The target was a FliG C-terminal domain-containing protein.

Target sequence: MSDLVDFEDLRDLDGSDLRAVLDQVSTEQLLSAMAGTPPGLRRLLLTKLSSSSAVQLEAQINAYGTVSFESAKNAQRALVDALCRLSRAGQVAFDDPEDMVA

Starting nanobody, numbered sequentially like the target: QVQLVESGGGLVQAGGSLRLSCAASGFSKIYAALYWYRQAPGKEREWVAAIALLLGETRYADSVKGRFTISRDNAKNTVYLQMNSLKPEDTAVYYCNVRTRPGSGPLQDYWGQGTQVTVSA

The two are predicted to dock like this:
Amino acid sequence: MSDLVDFEDLRDLDGSDLRAVLDQVSTEQLLSAMAGTPPGLRRLLLTKLSSSSAVQLEAQINAYGTVSFESAKNAQRALVDALCRLSRAGQVAFDDPEDMVA
Amino acid sequence: QVQLVESGGGLVQAGGSLRLSCAASGFSKIYAALYWYRQAPGKEREWVAAIALLLGETRYADSVKGRFTISRDNAKNTVYLQMNSLKPEDTAVYYCNVRTRPGSGPLQDYWGQGTQVTVSA
Repeated sequence: MSDLVDFEDLRDLDGSDLRAVLDQVSTEQLLSAMAGTPPGLRRLLLTKLSSSSAVQLEAQINAYGTVSFESAKNAQRALVDALCRLSRAGQVAFDDPEDMVA
Repeated sequence: QVQLVESGGGLVQAGGSLRLSCAASGFSKIYAALYWYRQAPGKEREWVAAIALLLGETRYADSVKGRFTISRDNAKNTVYLQMNSLKPEDTAVYYCNVRTRPGSGPLQDYWGQGTQVTVSA
């Protein structure tokens, strides 16, 4: 488990990277994480998705209802872990040519 | 707004240690890396160490491997450079540098003001 990145840092992902991260977890994990997300952050994340995806996900979140704090935090941790897995795999990366200072 | 503030420089005897700090805030950690550079009098600025801010992977110049360690405290938004077994040739102004790419925009490059490290024989 990485303590270097928080769930709130997902706000900084571009839309395609965010979509990739969300696709790494189960629907139940995704809905639990989003249902436990403060409304402002949730809206920001939804704006990064396509209009149709955002509408569908928002409807699913609303239908899912409330979640316990613990369930939401566990699901949010799964999304952070997914971000880290994708980054290790090179699918979410910072490509700085000077990172290879010889 | 991006802020980079170095501290921890000073005068130390050869063989001694110092820990530099870079308080670094105002940028995304997802698409960013933090670098330490140094510049001795009359010399070109040279890269010393780097840390990728998402996963924390580190890299070092050959001249400092085994002696310097870069790390960070995410809660304090601070990156450290622990410098051990210091030599007179480590004497330089040390700079914190952040490179970041917000969204799909161009690479952005930020520098601190520098902190002096002097290693006496």

All structures and binding effects described here were inferred by computation rather than observed.

## Round 1: Positions 33, 54 and 102

A33V/L54F/P102R was evaluated and predicted to bind more strongly than the starting nanobody. In CDR2, F54 kept leucine's contacts with target V5, L83 and S87 and added M1 and C84, as suits a larger side chain on a mostly nonpolar patch. In CDR3, R102 formed a salt bridge with target D12, where proline had made no lasting contact. The pose shifted, and CDR1 position 33 moved from target F94 to P97. All three swaps were carried forward, their separate contributions unresolved.

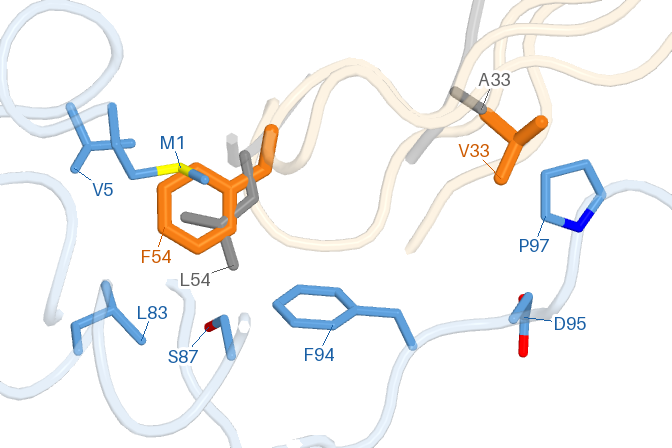
L54F and A33V near target M1, V5, L83, F94 and P97, with old side chains gray, new ones orange and target residues blue. Here and below, any dashes link polar atoms that lie close in one sampled model; a bond that most other predictions lack is treated as absent in the text.

## Round 2: Position 59

In silico, the affinity of R59H declined relative to the best design so far. This CDR2 arginine had rested against target P97 and formed a salt bridge with E98. Histidine, shorter and mostly uncharged, touched M100 instead, probably a poor exchange for the charge pair.

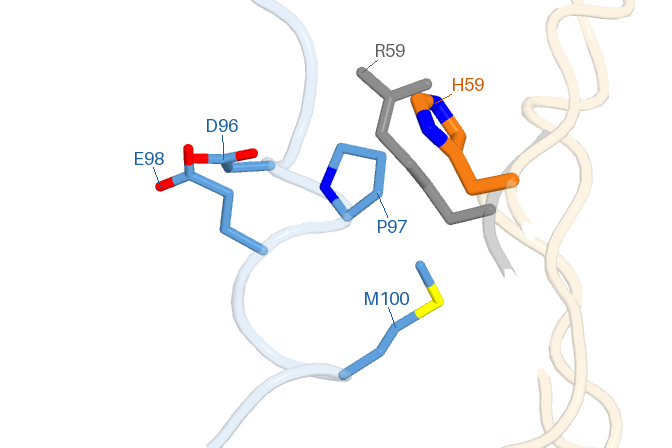
R59H beside target D96, P97, E98 and M100.

## Round 3: Position 29

The binder carrying K29W was predicted to underperform the best design so far. In CDR1, lysine had only grazed target L4, and tryptophan found no stable partner. Binder I30 moved from target V5 to L13, and binder L55 lost target M1, suggesting an indirect cost.

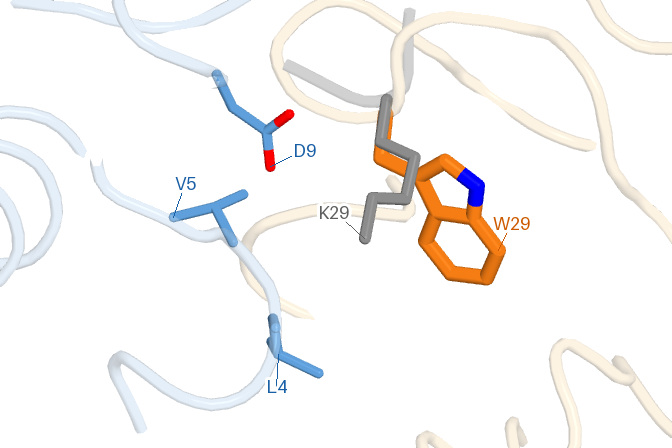
K29W near target L4, V5 and D9.

## Round 4: Positions 50, 99 and 103

A50W/R99L/G103F was modelled as a far worse binder than the best design so far, with no reliable bound arrangement. In CDR2, A50 had sat against target P97. In CDR3, R99 had hydrogen-bonded to the backbone of target M100, and G103 had paired backbone to backbone with target D12. Added bulk or the loss of arginine's hydrogen bond could each have been responsible.

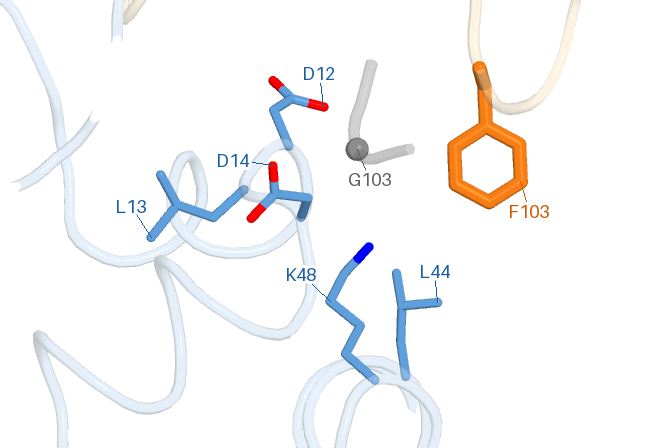
G103F, laid onto the earlier design's pose, near target D12, L13 and D14.

## Round 5: Positions 54, 102 and 108

With F54L/R102P/Q108E, predicted binding worsened sharply. L54 touched target F94 but lost M1, C84 and S87, while P102 gave up the salt bridge to target D12. CDR3 position 108 had no persistent contact either way, so the two reversions were the likelier cause.

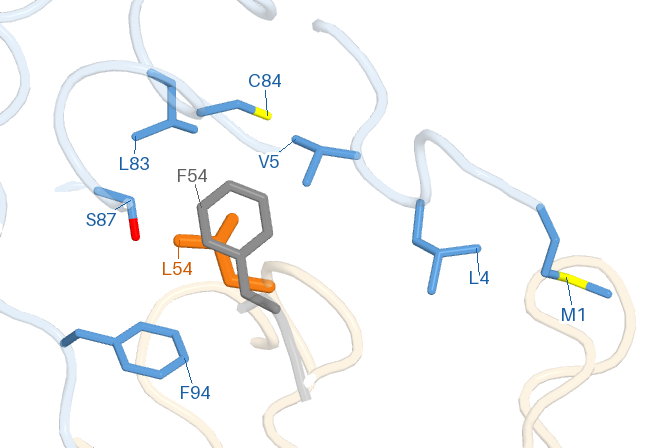
F54L among target M1, V5, L83, C84, S87 and F94.

## Round 6: Position 31

Given Y31L, the variant was expected to fall far short of the best design so far, and it could not be placed confidently on the target. This CDR1 tyrosine had leaned on target L13 while hydrogen-bonding to D17 and the backbone of D14. Leucine kept the hydrophobicity but had no polar group, which plausibly explained the loss.

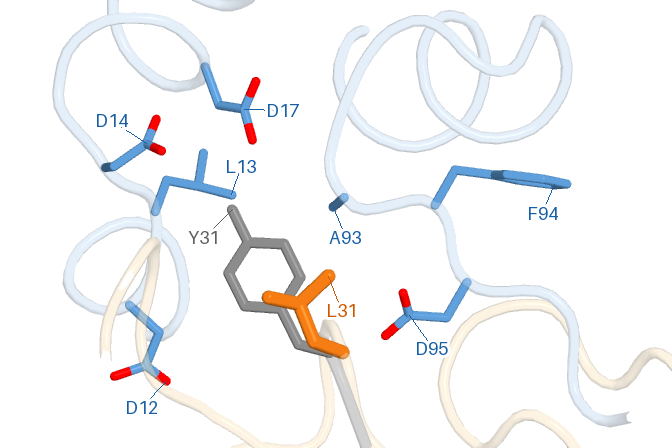
Y31L near target L13, D14 and D17.

## Round 7: Positions 31 and 54

Y31E/F54Y was evaluated and predicted to bind far more weakly than the best design so far; its placement was uncertain. Glutamate replaced tyrosine's ring with a negative charge near target D14 and D17, while Y54 brought a hydroxyl to the largely nonpolar patch around target V5 and L83. Either could have been unfavorable.

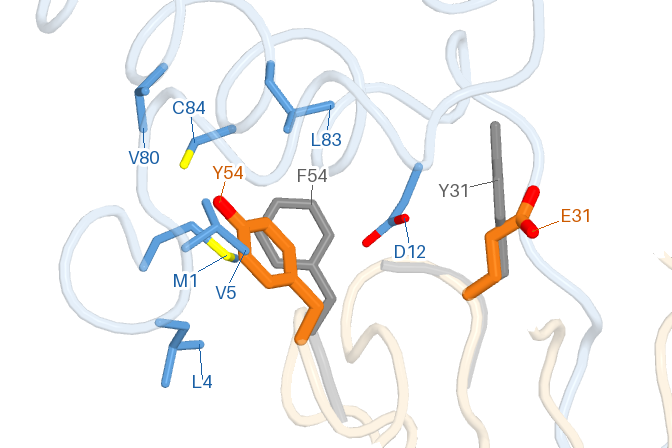
F54Y and Y31E, laid onto the earlier design's pose, near target V5, D12, L83 and C84.

## Round 8: Position 35

In silico, the affinity of Y35L improved over the best design so far, and the swap was kept. This CDR1 tyrosine had contacted target M100 and V101; leucine retained only V101. However, binder V33 picked up target M100, framework Y37 hydrogen-bonded to the backbone of target A102, and binder I30 gained target L13. The smaller side chain may have let the target's C-terminal tail settle closer.

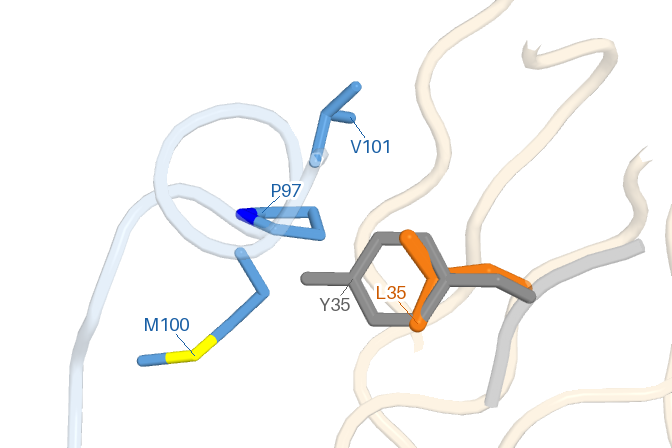
Y35L beside target P97, M100 and V101.

## Round 9: Positions 31 and 101

The binder carrying Y31V/R101H was predicted to underperform the best design so far by a wide margin, and no dependable complex emerged. Valine could not reproduce tyrosine's hydrogen bonds, and histidine displaced a CDR3 arginine that had formed a salt bridge with target D14. Both swaps thus removed partners of the same acidic stretch.

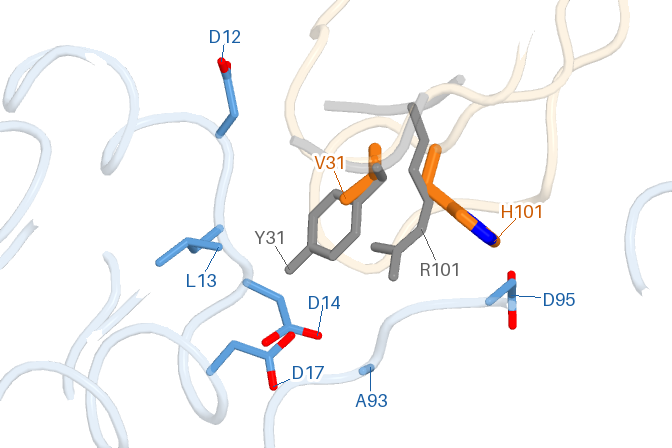
Y31V and R101H near target L13, D14, D17 and A93.

## Round 10: Position 54

F54M was modelled as a much poorer binder than the best design so far. Methionine still touched target L4, V5 and L83 but lost C84, S87 and A93. Hydrophobicity alone appeared insufficient: a flexible chain covered less of the patch than the flat ring had.

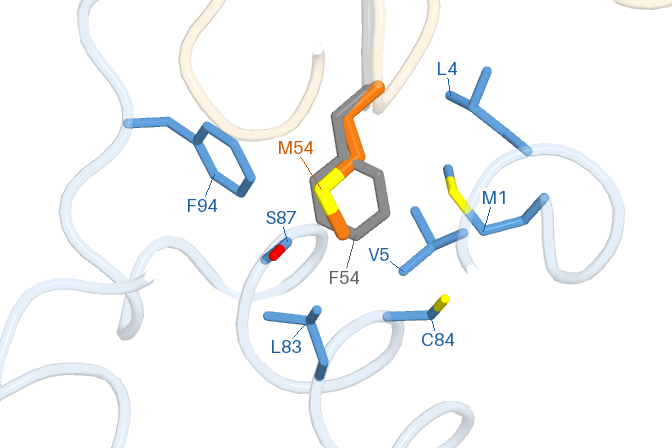
F54M among target L4, V5, L83, C84 and S87.

## Round 11: Positions 31, 55 and 103

With Y31L/L55I/G103Q, computed binding worsened greatly, and the binder had no well-defined position. In CDR2, L55 had contacted target R88 and F94, while G103 had held the backbone of target D12. Because Y31L alone had already caused a large predicted loss, little could be learned about the other swaps.

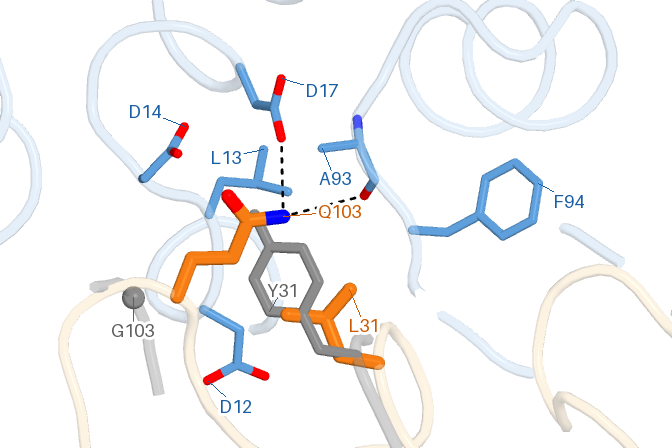
Y31L and G103Q near target D12, L13, D14 and D17.

## Round 12: Positions 28, 30 and 31

Given S28P/I30L/Y31N, the variant was expected to roughly equal the best design so far. Proline lost serine's hydrogen bond to target D12. Asparagine left tyrosine's partners, instead touching target F94 and hydrogen-bonding to the side chain and backbone of D95. L30 kept target D9 and L13 and added V5, L83 and F94, while binder K29 gained salt bridges with target D6 and D9. This rearrangement of CDR1 seemed to offset the losses, but it was not carried forward.

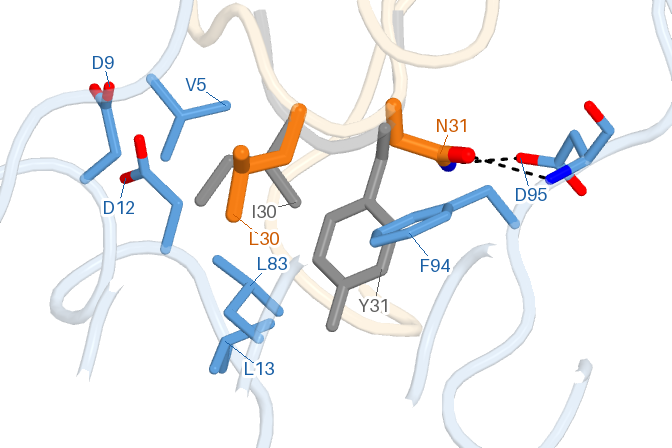
I30L and Y31N among target V5, D9, L13, L83, F94 and D95.

## Round 13: Positions 54 and 104

F54W/S104A was evaluated and predicted to bind more weakly than the best design so far. Tryptophan preserved phenylalanine's contacts except target L4, while CDR3 position 104 only brushed target D14 before and after. The larger ring may have fitted less well, although the contacts explained little.

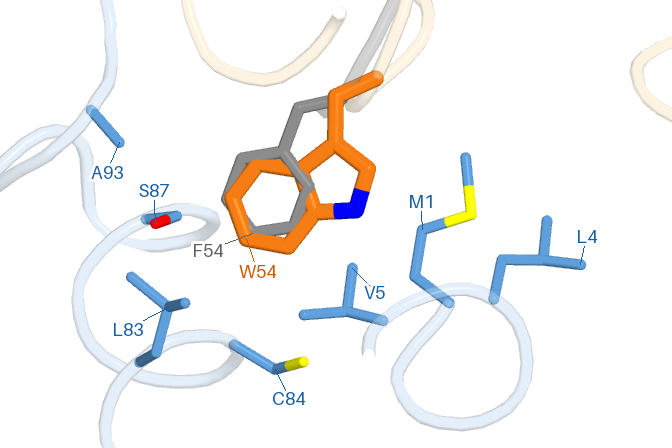
F54W among target L4, V5, L83, C84, S87 and A93.

## Round 14: Positions 31 and 35

In silico, the affinity of Y31H/L35I declined steeply relative to the best design so far. Histidine kept target A93 and hydrogen-bonded to D95, but lost L13, D14 and D17. Binder R101 also switched from target D14 to D95. I35 still touched target V101, which pointed, without proof, to position 31 as the cause.

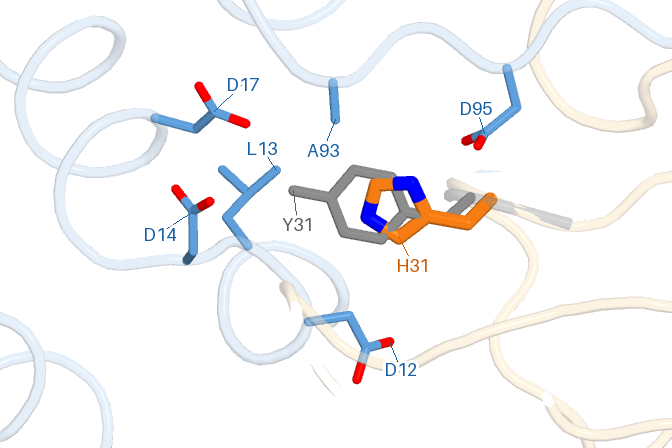
Y31H near target L13, D14, D17, A93 and D95.

## Round 15: Position 103

The binder carrying G103Y was predicted to underperform the best design so far severely, with no trustworthy binding mode. Glycine's backbone hydrogen bond to target D12 may have required a close approach or a loop conformation that large side chains disfavor, consistent with the earlier phenylalanine and glutamine variants.

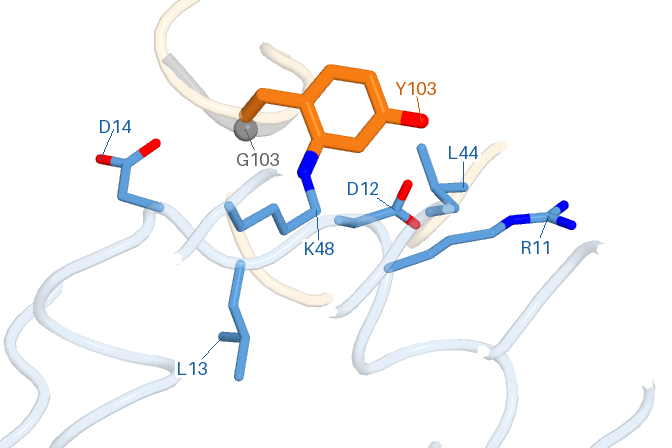
G103Y near target R11, D12, L13 and D14.

## Round 16: Positions 30, 55 and 57

I30R/L55H/E57Q was modelled as a far worse binder than the best design so far, and its orientation remained unresolved. Binder I30 had lain against target D9 and L13, L55 against R88 and F94, and CDR2 residue E57 against P97. Making the first two sites polar may have disrupted packing, but no swap was isolated.

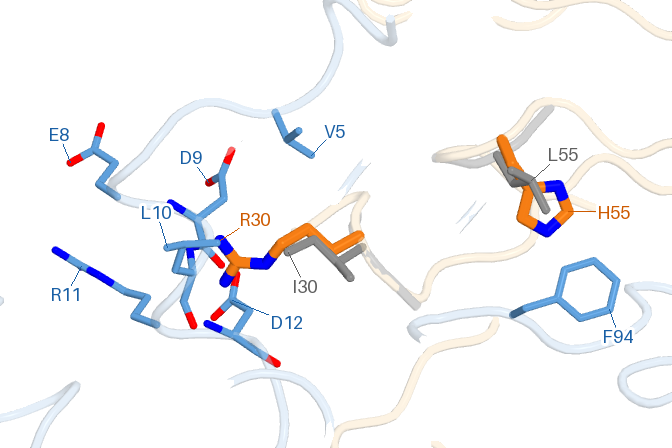
I30R and L55H, laid onto the earlier design's pose, near target V5, D9, D12 and F94.

## Round 17: Position 54

With F54T, predicted binding worsened markedly. Threonine touched only target V5 and F94, losing L4, L83, C84, S87 and A93. It was probably too small and polar to span the patch.

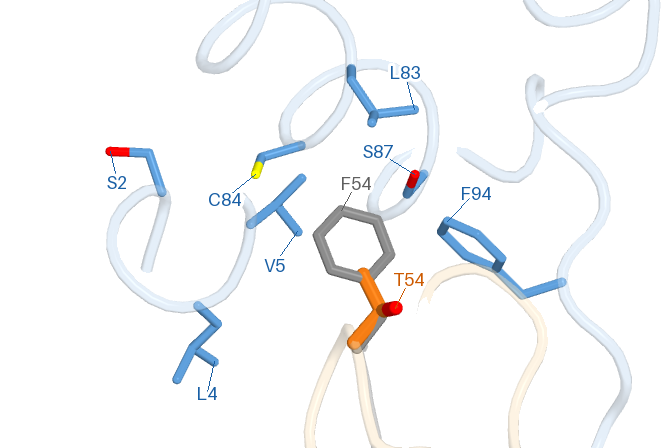
F54T near target L4, V5, L83, C84, S87 and F94.

## Round 18: Positions 55 and 107

Given L55A/L107Y, the variant was expected to surpass the best design so far, and both swaps were kept. Alanine gave up target R88 but retained F94, which binder E57 now also touched. In CDR3, leucine had only skimmed target M100, whereas tyrosine rested against it and hydrogen-bonded to D95. A ring with a hydroxyl plausibly suited this mixed surface, though neither swap was tested alone.

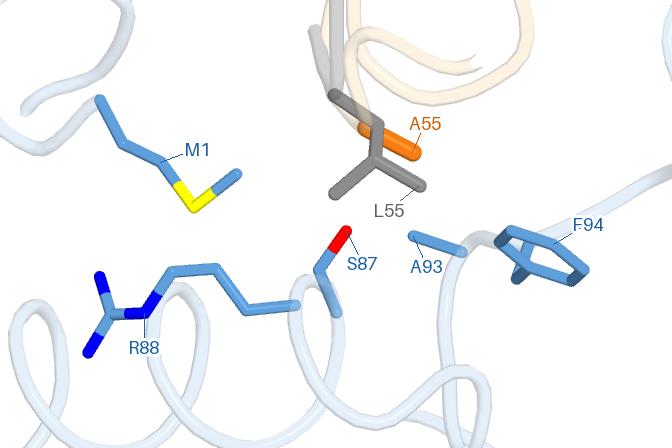
L55A near target S87, R88, A93 and F94.

## What the target wanted from a binder

The best design overall carried A33V/Y35L/L54F/L55A/P102R/L107Y. It was predicted to bind far better than the starting nanobody, with a confidently modelled interface.

Final sequence: QVQLVESGGGLVQAGGSLRLSCAASGFSKIYAVLLWYRQAPGKEREWVAAIALFAGETRYADSVKGRFTISRDNAKNTVYLQMNSLKPEDTAVYYCNVRTRRGSGPYQDYWGQGTQVTVSA

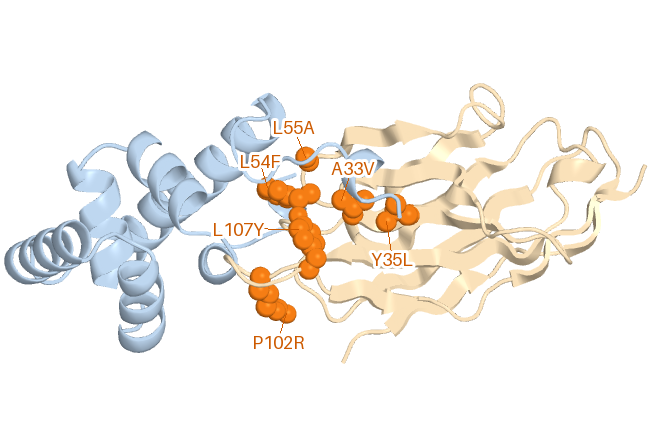
The whole final complex, with the target pale blue, the binder pale orange and side chains that differ from the start as orange spheres.

The predictions favored phenylalanine at binder position 54, spanning the patch around target V5, L83 and C84. They favored tyrosine at 31, joining packing on target L13 to hydrogen bonds with D14 and D17; asparagine broke even only alongside other CDR1 swaps. Glycine was preferred at 103, against the backbone of target D12.

Around these anchors, the favored design met the target's acidic residues with binder R59, R101 and R102. It received the target's tail with aliphatic side chains at 33 and 35 and tyrosine at 107, while position 30 stayed aliphatic and 55 could be small. Support for several of these choices came only from combined swaps.

The predictions argued against smaller, more flexible or more polar residues at 54, aliphatic replacements at 31 and bulk at 103. Less strongly, they disfavored tryptophan at 29 or 54, histidine at 59 and tyrosine at 35.